Antibody Fv design against a bacterial HEPN domain protein

The site on this bacterial HEPN domain-containing protein posed a problem of mixed chemistry. Its helices carried acidic and basic side chains among small hydrophobic patches, so a binder had to cover nonpolar surface while compensating charges that would otherwise face water. All complexes described here were modeled, and every binding outcome was a prediction drawn from those models rather than a measurement.

Target sequence: MADVAIIREWLNKAEEDLRFAEANLLEGNEFFAQICFHFQQAAEKYLKAYIIGKGLDFGRVHDLVHLLRTCAAHDPTFDELKEDCILLNTAYIETRYPVHWQTNYTKETAEQAHAAAVGIAGKVRSQLSL

Starting Fv: VH: QVQLQESGPGLVKPSETLSLTCTVSGFSISRYAGHWVRQAPGKGLEWLGVIRKRGRTSYNTPFTSRLTISVDTSKNQFSLKLSSVTAADTAVYYCARLGYYGDSHWGQGTLVTVSS VL: EIVLTQSPDFQSVTPKEKVTITCRASQSVYDELHWYQQKPDQSPKLLIKHASKLQSGIPSRFSGSGSGTDFTLTINSLEAEDAATYYCQQDFTPSYTFGQGTKLEIK

A model of the two together, with the target as the first chain:
């Protein structure tokens, strides 16, 4: 059984990233790549909170799809988040590759990342029952 | 248990629109992505596109001008429309739920022939 | 778009031999590469997920390895029922792709 205080710390950190990104998007900030990055960071922390809350181990995993595998192995309904995790993970991936193309980060991209992060947050909170 | 079933006309005339429906059971299409994949006779698998929850689509690049994937959540169905077809679009068309942890699920496929 | 290139396109093999099929990605897909088997007139069947995870109900003679850009499907001690076409598939990007396929026939 994981310590509720530790789980809440992860959820609070996740929510800080989520609220930071939301505030910047709502205020019309045009740093859409950084906004998407913070939505990705929020999602990562939400999934880690779930993993810790269920007494599971995520090791050194930082990408959303691998974190999701751990969640889905415990509760298969988490597979419904696969496409949200792929979407958010793309923003993380493009900072790591020399590419012939770059994702053009727009307000629409950031709004899609927002919806994905909110979906992940909602699923995690509903399944942790804190 | 998860099941997917393709339905639609098996014969389509050139220049017309190919239209197929996938009926799913054992899961809600509102919570999962639906994929379309085709296979021309004697050829390999070709991913066509996906419709995700919230209606967002991605299409394979050669098809972006001709392909529409849509969903009807009240009927637990998602659909494919491919416009301006030619004989090159003759194929077995599969609907699928790909990327489920540990498993993927495919319909049995339906042959669509494009012929006068 | 990530291109997956399989090798060989076709292989005729003797039962009980070891078979190796390769898949090369045009850029890294980490371990987000999966292997399918397709027999004539059947839907594709998932064999291996995430490069190396053998799926439930798949015989242990099948295995997968690799990461990044280079992946291998191995069939130890081939059986007659393994005659099929094999595809690699990636879902690392929002646009999925399949390899062109490798057809195995039994001598």

Numbering is sequential along each chain. Binder residues are marked VH or VL, and unmarked residues belong to the target. Each variant was made from, and compared with, the parent sequence, meaning the best design up to that point.

The first variant combined VL E32D and VL F92M. VL E32 had formed a salt bridge with target R69, and VL F92 had rested against I93. Together the replacements greatly impaired predicted binding. No reliable complex emerged, so it was only an inference that the shorter aspartate reached R69 poorly or that methionine covered I93 less well.

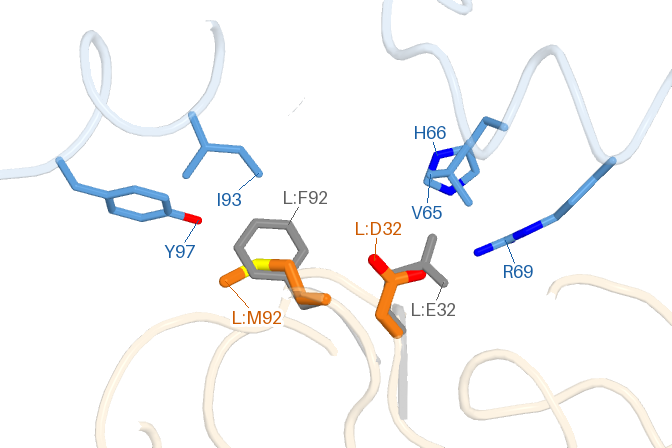
VL E32D and VL F92M laid onto the parent's pose, with old side chains in gray, new ones in orange, and target residues including R69 and I93 in blue. These views use one predicted model apiece and draw its polar contacts as dashes; only those that persist from model to model count as bonds in the text.

VH R54S, VH G99L, VL P94F and VL Y96F came next. VH R54 had paired with D84, the VH G99 backbone had bonded to K82, and both VL residues had touched I86, with VL Y96 also hydrogen bonding to K82 and E83. This variant was predicted to engage the target far less tightly than the parent sequence. Its placement was uncertain, leaving lost polar contacts and added bulk as possible causes.

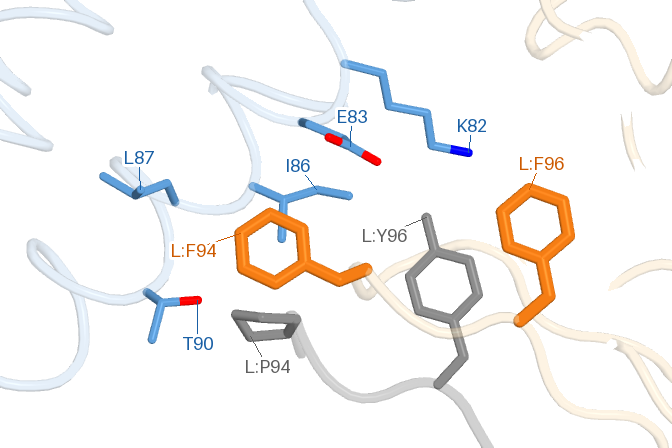
VL P94F and VL Y96F beside target K82, E83, I86 and L87.

VH Y100N and VH Y101H accompanied VL E32D and VL F92L. Both tyrosines had bonded to D79 through their backbones, VH Y101 had covered A72 and A73, and the VL pair had contacted R69 and I93. In the model, the set appeared to impair binding severely. It gave no dependable structure, although shrinking all these side chains plausibly left gaps.

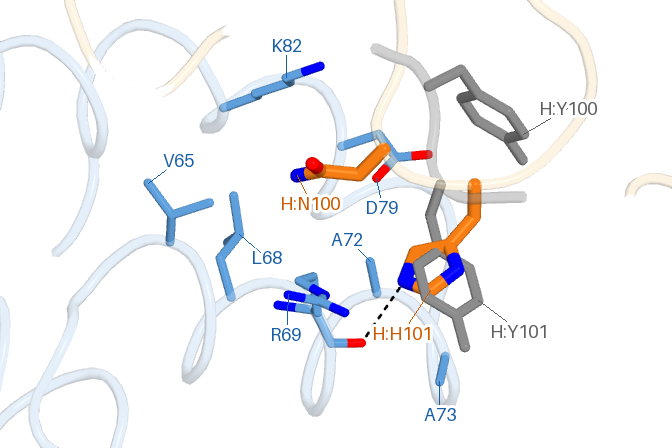
VH Y100N and VH Y101H near target R69, A72, A73 and D79.

VH Y101W alone enlarged the ring that had lain over A72 and A73. Predicted affinity stood below that of the parent sequence. Tryptophan kept the backbone bond to D79 but lay against R69 and A72, leaving A73, which suggested that the larger ring fitted the alanine patch less well.

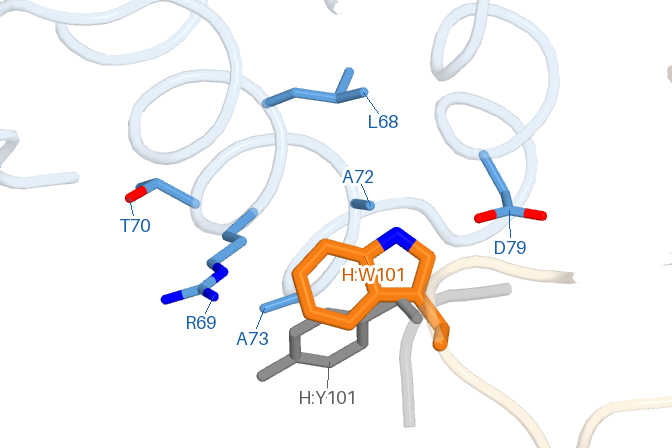
VH Y101W with target R69, A72, A73 and D79.

Another variant carried VH L98E, VH G99E, VL H50D and VL P94N. VH L98 had grazed K82, VH G99 had bonded to it, VL H50 had bonded to R69, and VL P94 had touched I86. The computed consequence was much worse binding. No trustworthy arrangement was found, but crowding new carboxylates near VL E32 and VL D91 may have outweighed any attraction to the target's basic residues.

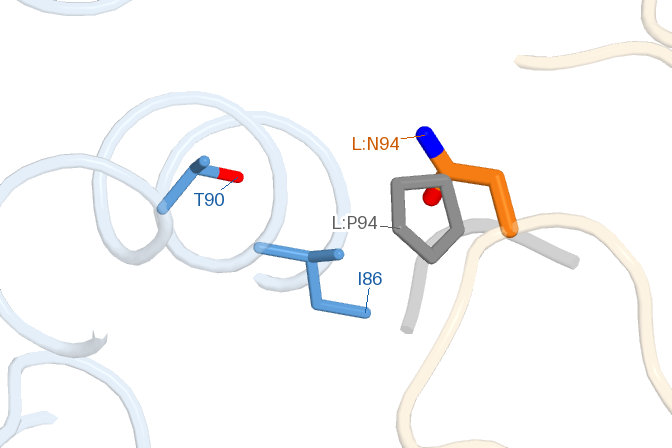
VL P94N next to target I86 and T90.

VH R56L replaced an arginine that had leaned on Q112 and hydrogen bonded to it. The prediction was improved binding relative to the parent sequence, and the replacement was carried forward. Leucine still lay against Q112 without the hydrogen bond, implying that nonpolar contact served here better than a flexible charge. An unfavorable approach of VL K49 to K82 also disappeared.

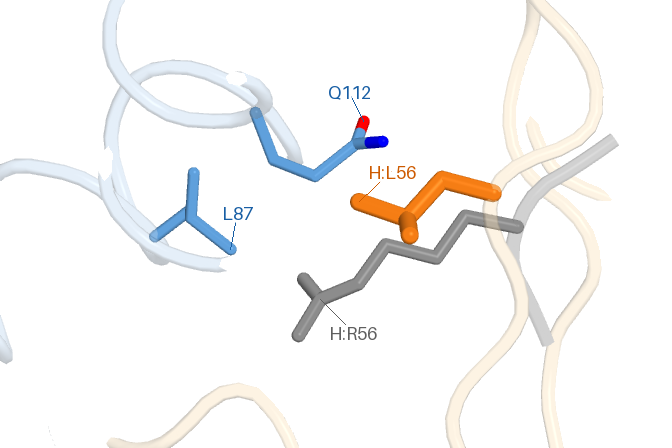
VH R56L with target L87 and Q112.

VH L98Q altered a residue whose backbone now hydrogen bonded to K82. It impaired predicted binding. Glutamine lost that bond and hardly reached K82, while VH R31 came near the like-charged K123. Leucine may have helped hold the CDR-H3 backbone in position.

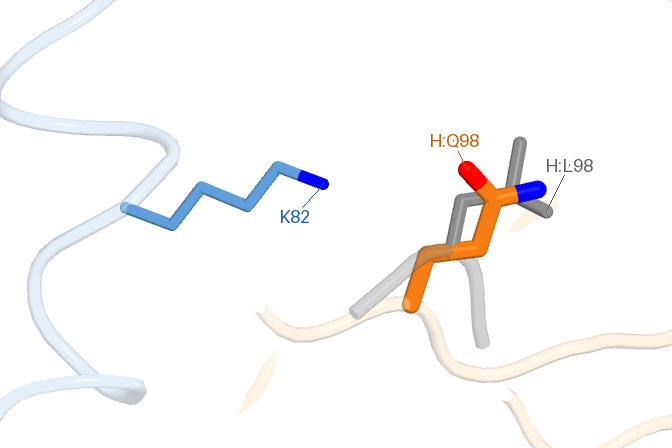
VH L98Q beside target K82.

VH A33N was combined with VL Y30F, VL E32S and VL D91E. VH A33 had touched E83, VL Y30 had no consistent partner, and VL E32 and VL D91 had formed salt bridges with R69 and K82, respectively. This binder was expected to engage the target much less tightly than the parent sequence. VH N33 gained a hydrogen bond to E83 and VL E91 kept its bridge, but VL S32 lost R69, and VH Y32 came away from D79 and E80. Those losses probably dominated.

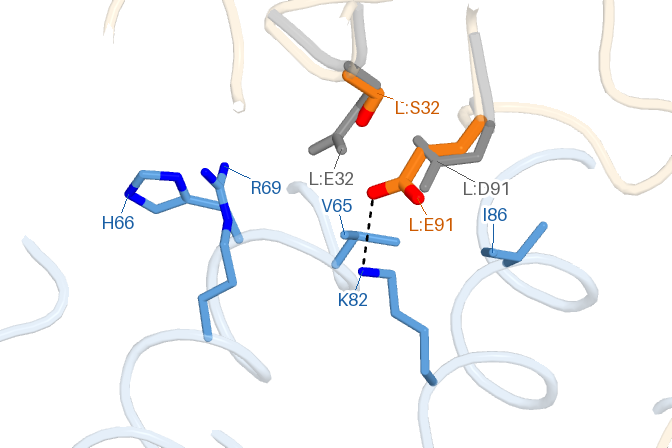
VL E32S and VL D91E with target V65, R69, K82 and I86.

VH R31H, VH G102Y, VL T93V and VL Y96W followed. In that order, the old residues had paired with E80, made a backbone bond to D79, brushed I86, and hydrogen bonded to K82 and E83. The combination appeared to weaken modeled binding greatly. Its contacts could not be assigned, but removing the arginine's charge and the tyrosine's hydroxyl could have left acidic target residues without partners.

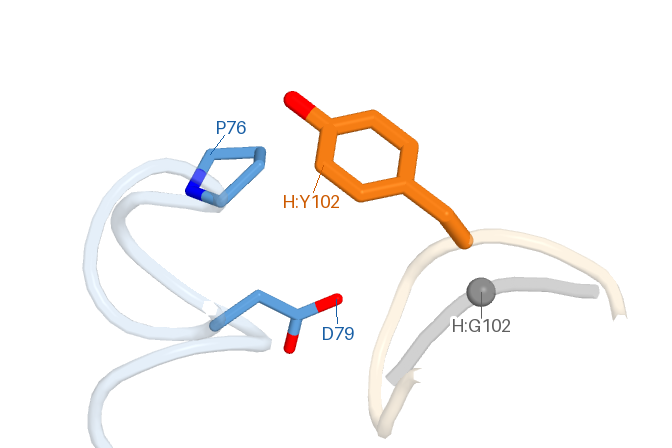
VH G102Y near target P76 and D79.

VH K53R and VH L56Y changed CDR-H2, where the lysine had bridged to D84 and bonded to the E80 backbone, and the leucine had touched Q112. Computed affinity stood above that of the parent sequence, and both were kept. VH R53 retained the D84 bridge, VH Y56 spanned Q112 and A115, and VH H35 gained a hydrogen bond to E83. Wider coverage by the ring was a plausible reason, though neither replacement was tested alone.

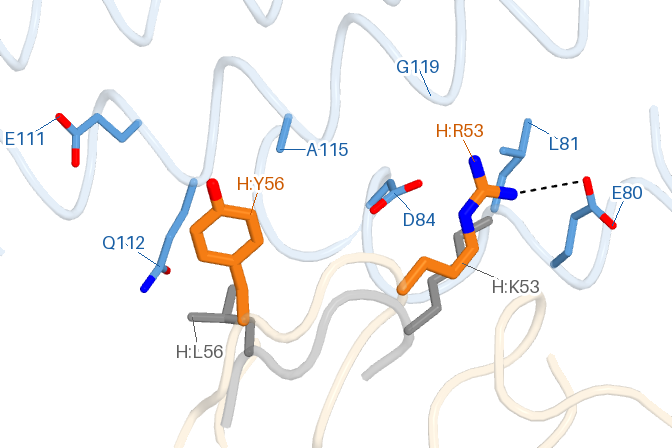
VH K53R and VH L56Y with target E80, D84, Q112 and A115.

VL E32F and VL T93V replaced the glutamate paired with R69 and a threonine at the edge of I86. The predicted result was a large loss of binding. VL F32 settled against V65 and H66, and VL V93 against W101, but these contacts apparently could not repay the lost salt bridge.

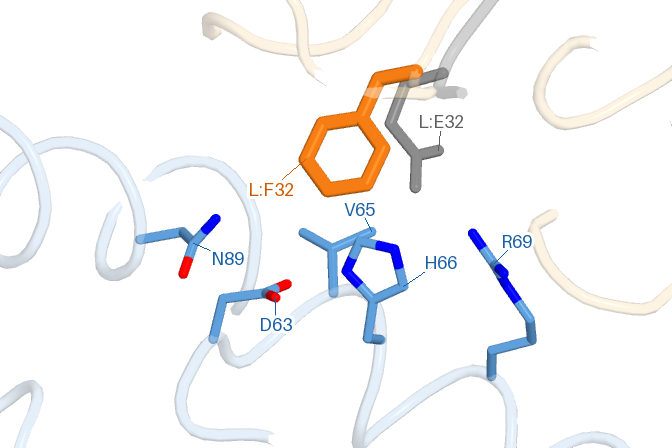
VL E32F among target V65, H66 and R69.

VL F92Y and VL P94F changed residues that had covered I93 and the I86 and L87 pair, respectively. Binding was predicted to be about unchanged, and the parent sequence was retained. The new rings also reached V65 and E83, with backbone bonds forming to N89 and T90, while VL Y96 lost its bond to K82 and VL Q27 left W101. Gains and losses may have canceled.

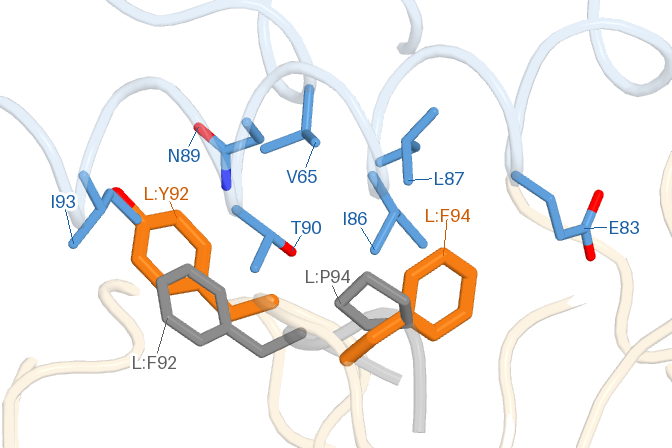
VL F92Y and VL P94F with target V65, E83, I86, L87 and I93.

VH V50Y, VH G102Y, VL Y30T and VL D91S were made together. VH V50 had touched E83, VH G102 had bonded to D79, VL Y30 had lacked a stable contact, and VL D91 had paired with K82. The set impaired predicted binding. VH Y50 stayed on E83, and VH Y102 traded D79 for A72, A73 and P76. VL S91 could not form the K82 salt bridge, a likely contributor.

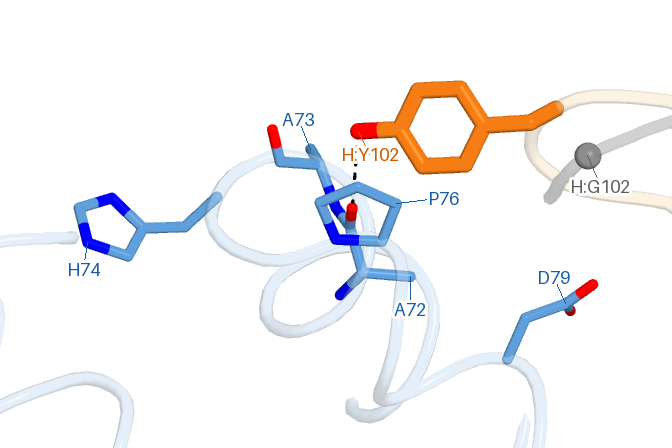
VH G102Y beside target A72, A73, P76 and D79.

VH Y56F, VH Y100F, VH Y101E and VL Y30I each replaced a tyrosine. VH Y56 had covered Q112 and A115, and VH Y100 had sat among V65, L68, R69 and K82, hydrogen bonding to R69 and the V65 backbone. VH Y101 had covered A72 and A73, while VL Y30 had no lasting contact. This variant was predicted to engage the target more tightly than the parent sequence and succeeded it. VH F56 kept its contacts, VH F100 added packing against A72 and D79, VH E101 lay against R69 and A72, and VL I30 only skimmed H66. The hydroxyls seemed dispensable, and glutamate may have suited the nearby R69, although no salt bridge appeared.

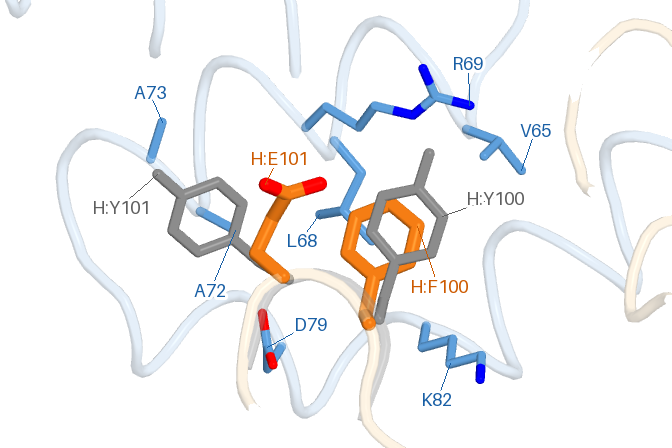
VH Y100F and VH Y101E with target V65, L68, R69, A72, D79 and K82.

VH I29L and VH R54S altered an isoleucine with no regular target contact and an arginine that by then only grazed A115, V118 and G119. The pair appeared to improve computed binding and was kept. VH L29 still made no steady contact and VH S54 scarcely met A115, so their own contacts did not explain the gain. It may have been indirect, since VH R31 now packed against E80 and VH F56 reached E111.

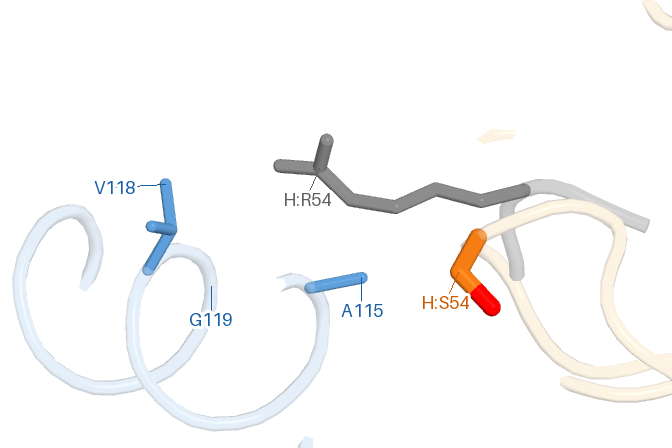
VH R54S near target A115, V118 and G119.

That variant was the best overall, with a confidently modeled interface and far better predicted binding than the start. It carried I29L, K53R, R54S, R56F, Y100F and Y101E, all in VH.

Final Fv: VH: QVQLQESGPGLVKPSETLSLTCTVSGFSLSRYAGHWVRQAPGKGLEWLGVIRRSGFTSYNTPFTSRLTISVDTSKNQFSLKLSSVTAADTAVYYCARLGFEGDSHWGQGTLVTVSS VL: EIVLTQSPDFQSVTPKEKVTITCRASQSVIDELHWYQQKPDQSPKLLIKHASKLQSGIPSRFSGSGSGTDFTLTINSLEAEDAATYYCQQDFTPSYTFGQGTKLEIK

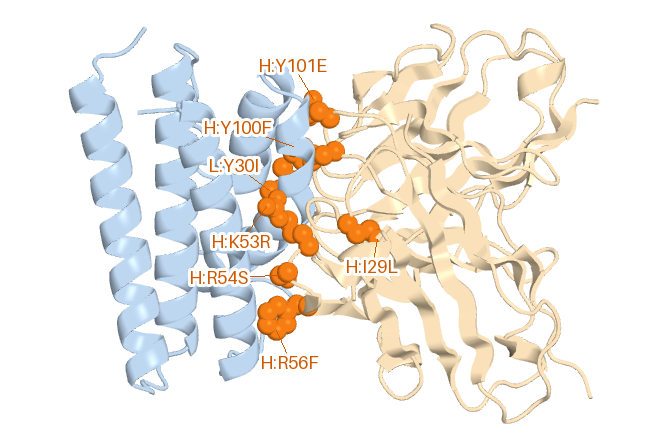
The whole final complex, with the target in pale blue, the binder in pale orange, and side chains that differ from the start as orange spheres.

The predictions favored a binder that matched the target's charges locally. VL D31 and VL E32 supplied acids for R69, and VL D91 for K82, while VH R31 and VH R53 faced E80 and D84. VH H35 and VL Y96 hydrogen bonded to E83, and the CDR-H3 backbone held D79 and K82. Hydrophobic rings suited VH 56, over Q112 and A115, and VH 100, beside V65 and L68. The models argued against tryptophan at VH 101 and glutamine at VH 98, and showed no net benefit from enlarging VL 92 and VL 94 together. Every variant that replaced VL E32, VL D91, VL Y96, VH G99 or VH G102 fared worse, so although none was changed alone, the predictions favored preserving those acids, that tyrosine and the loop glycines.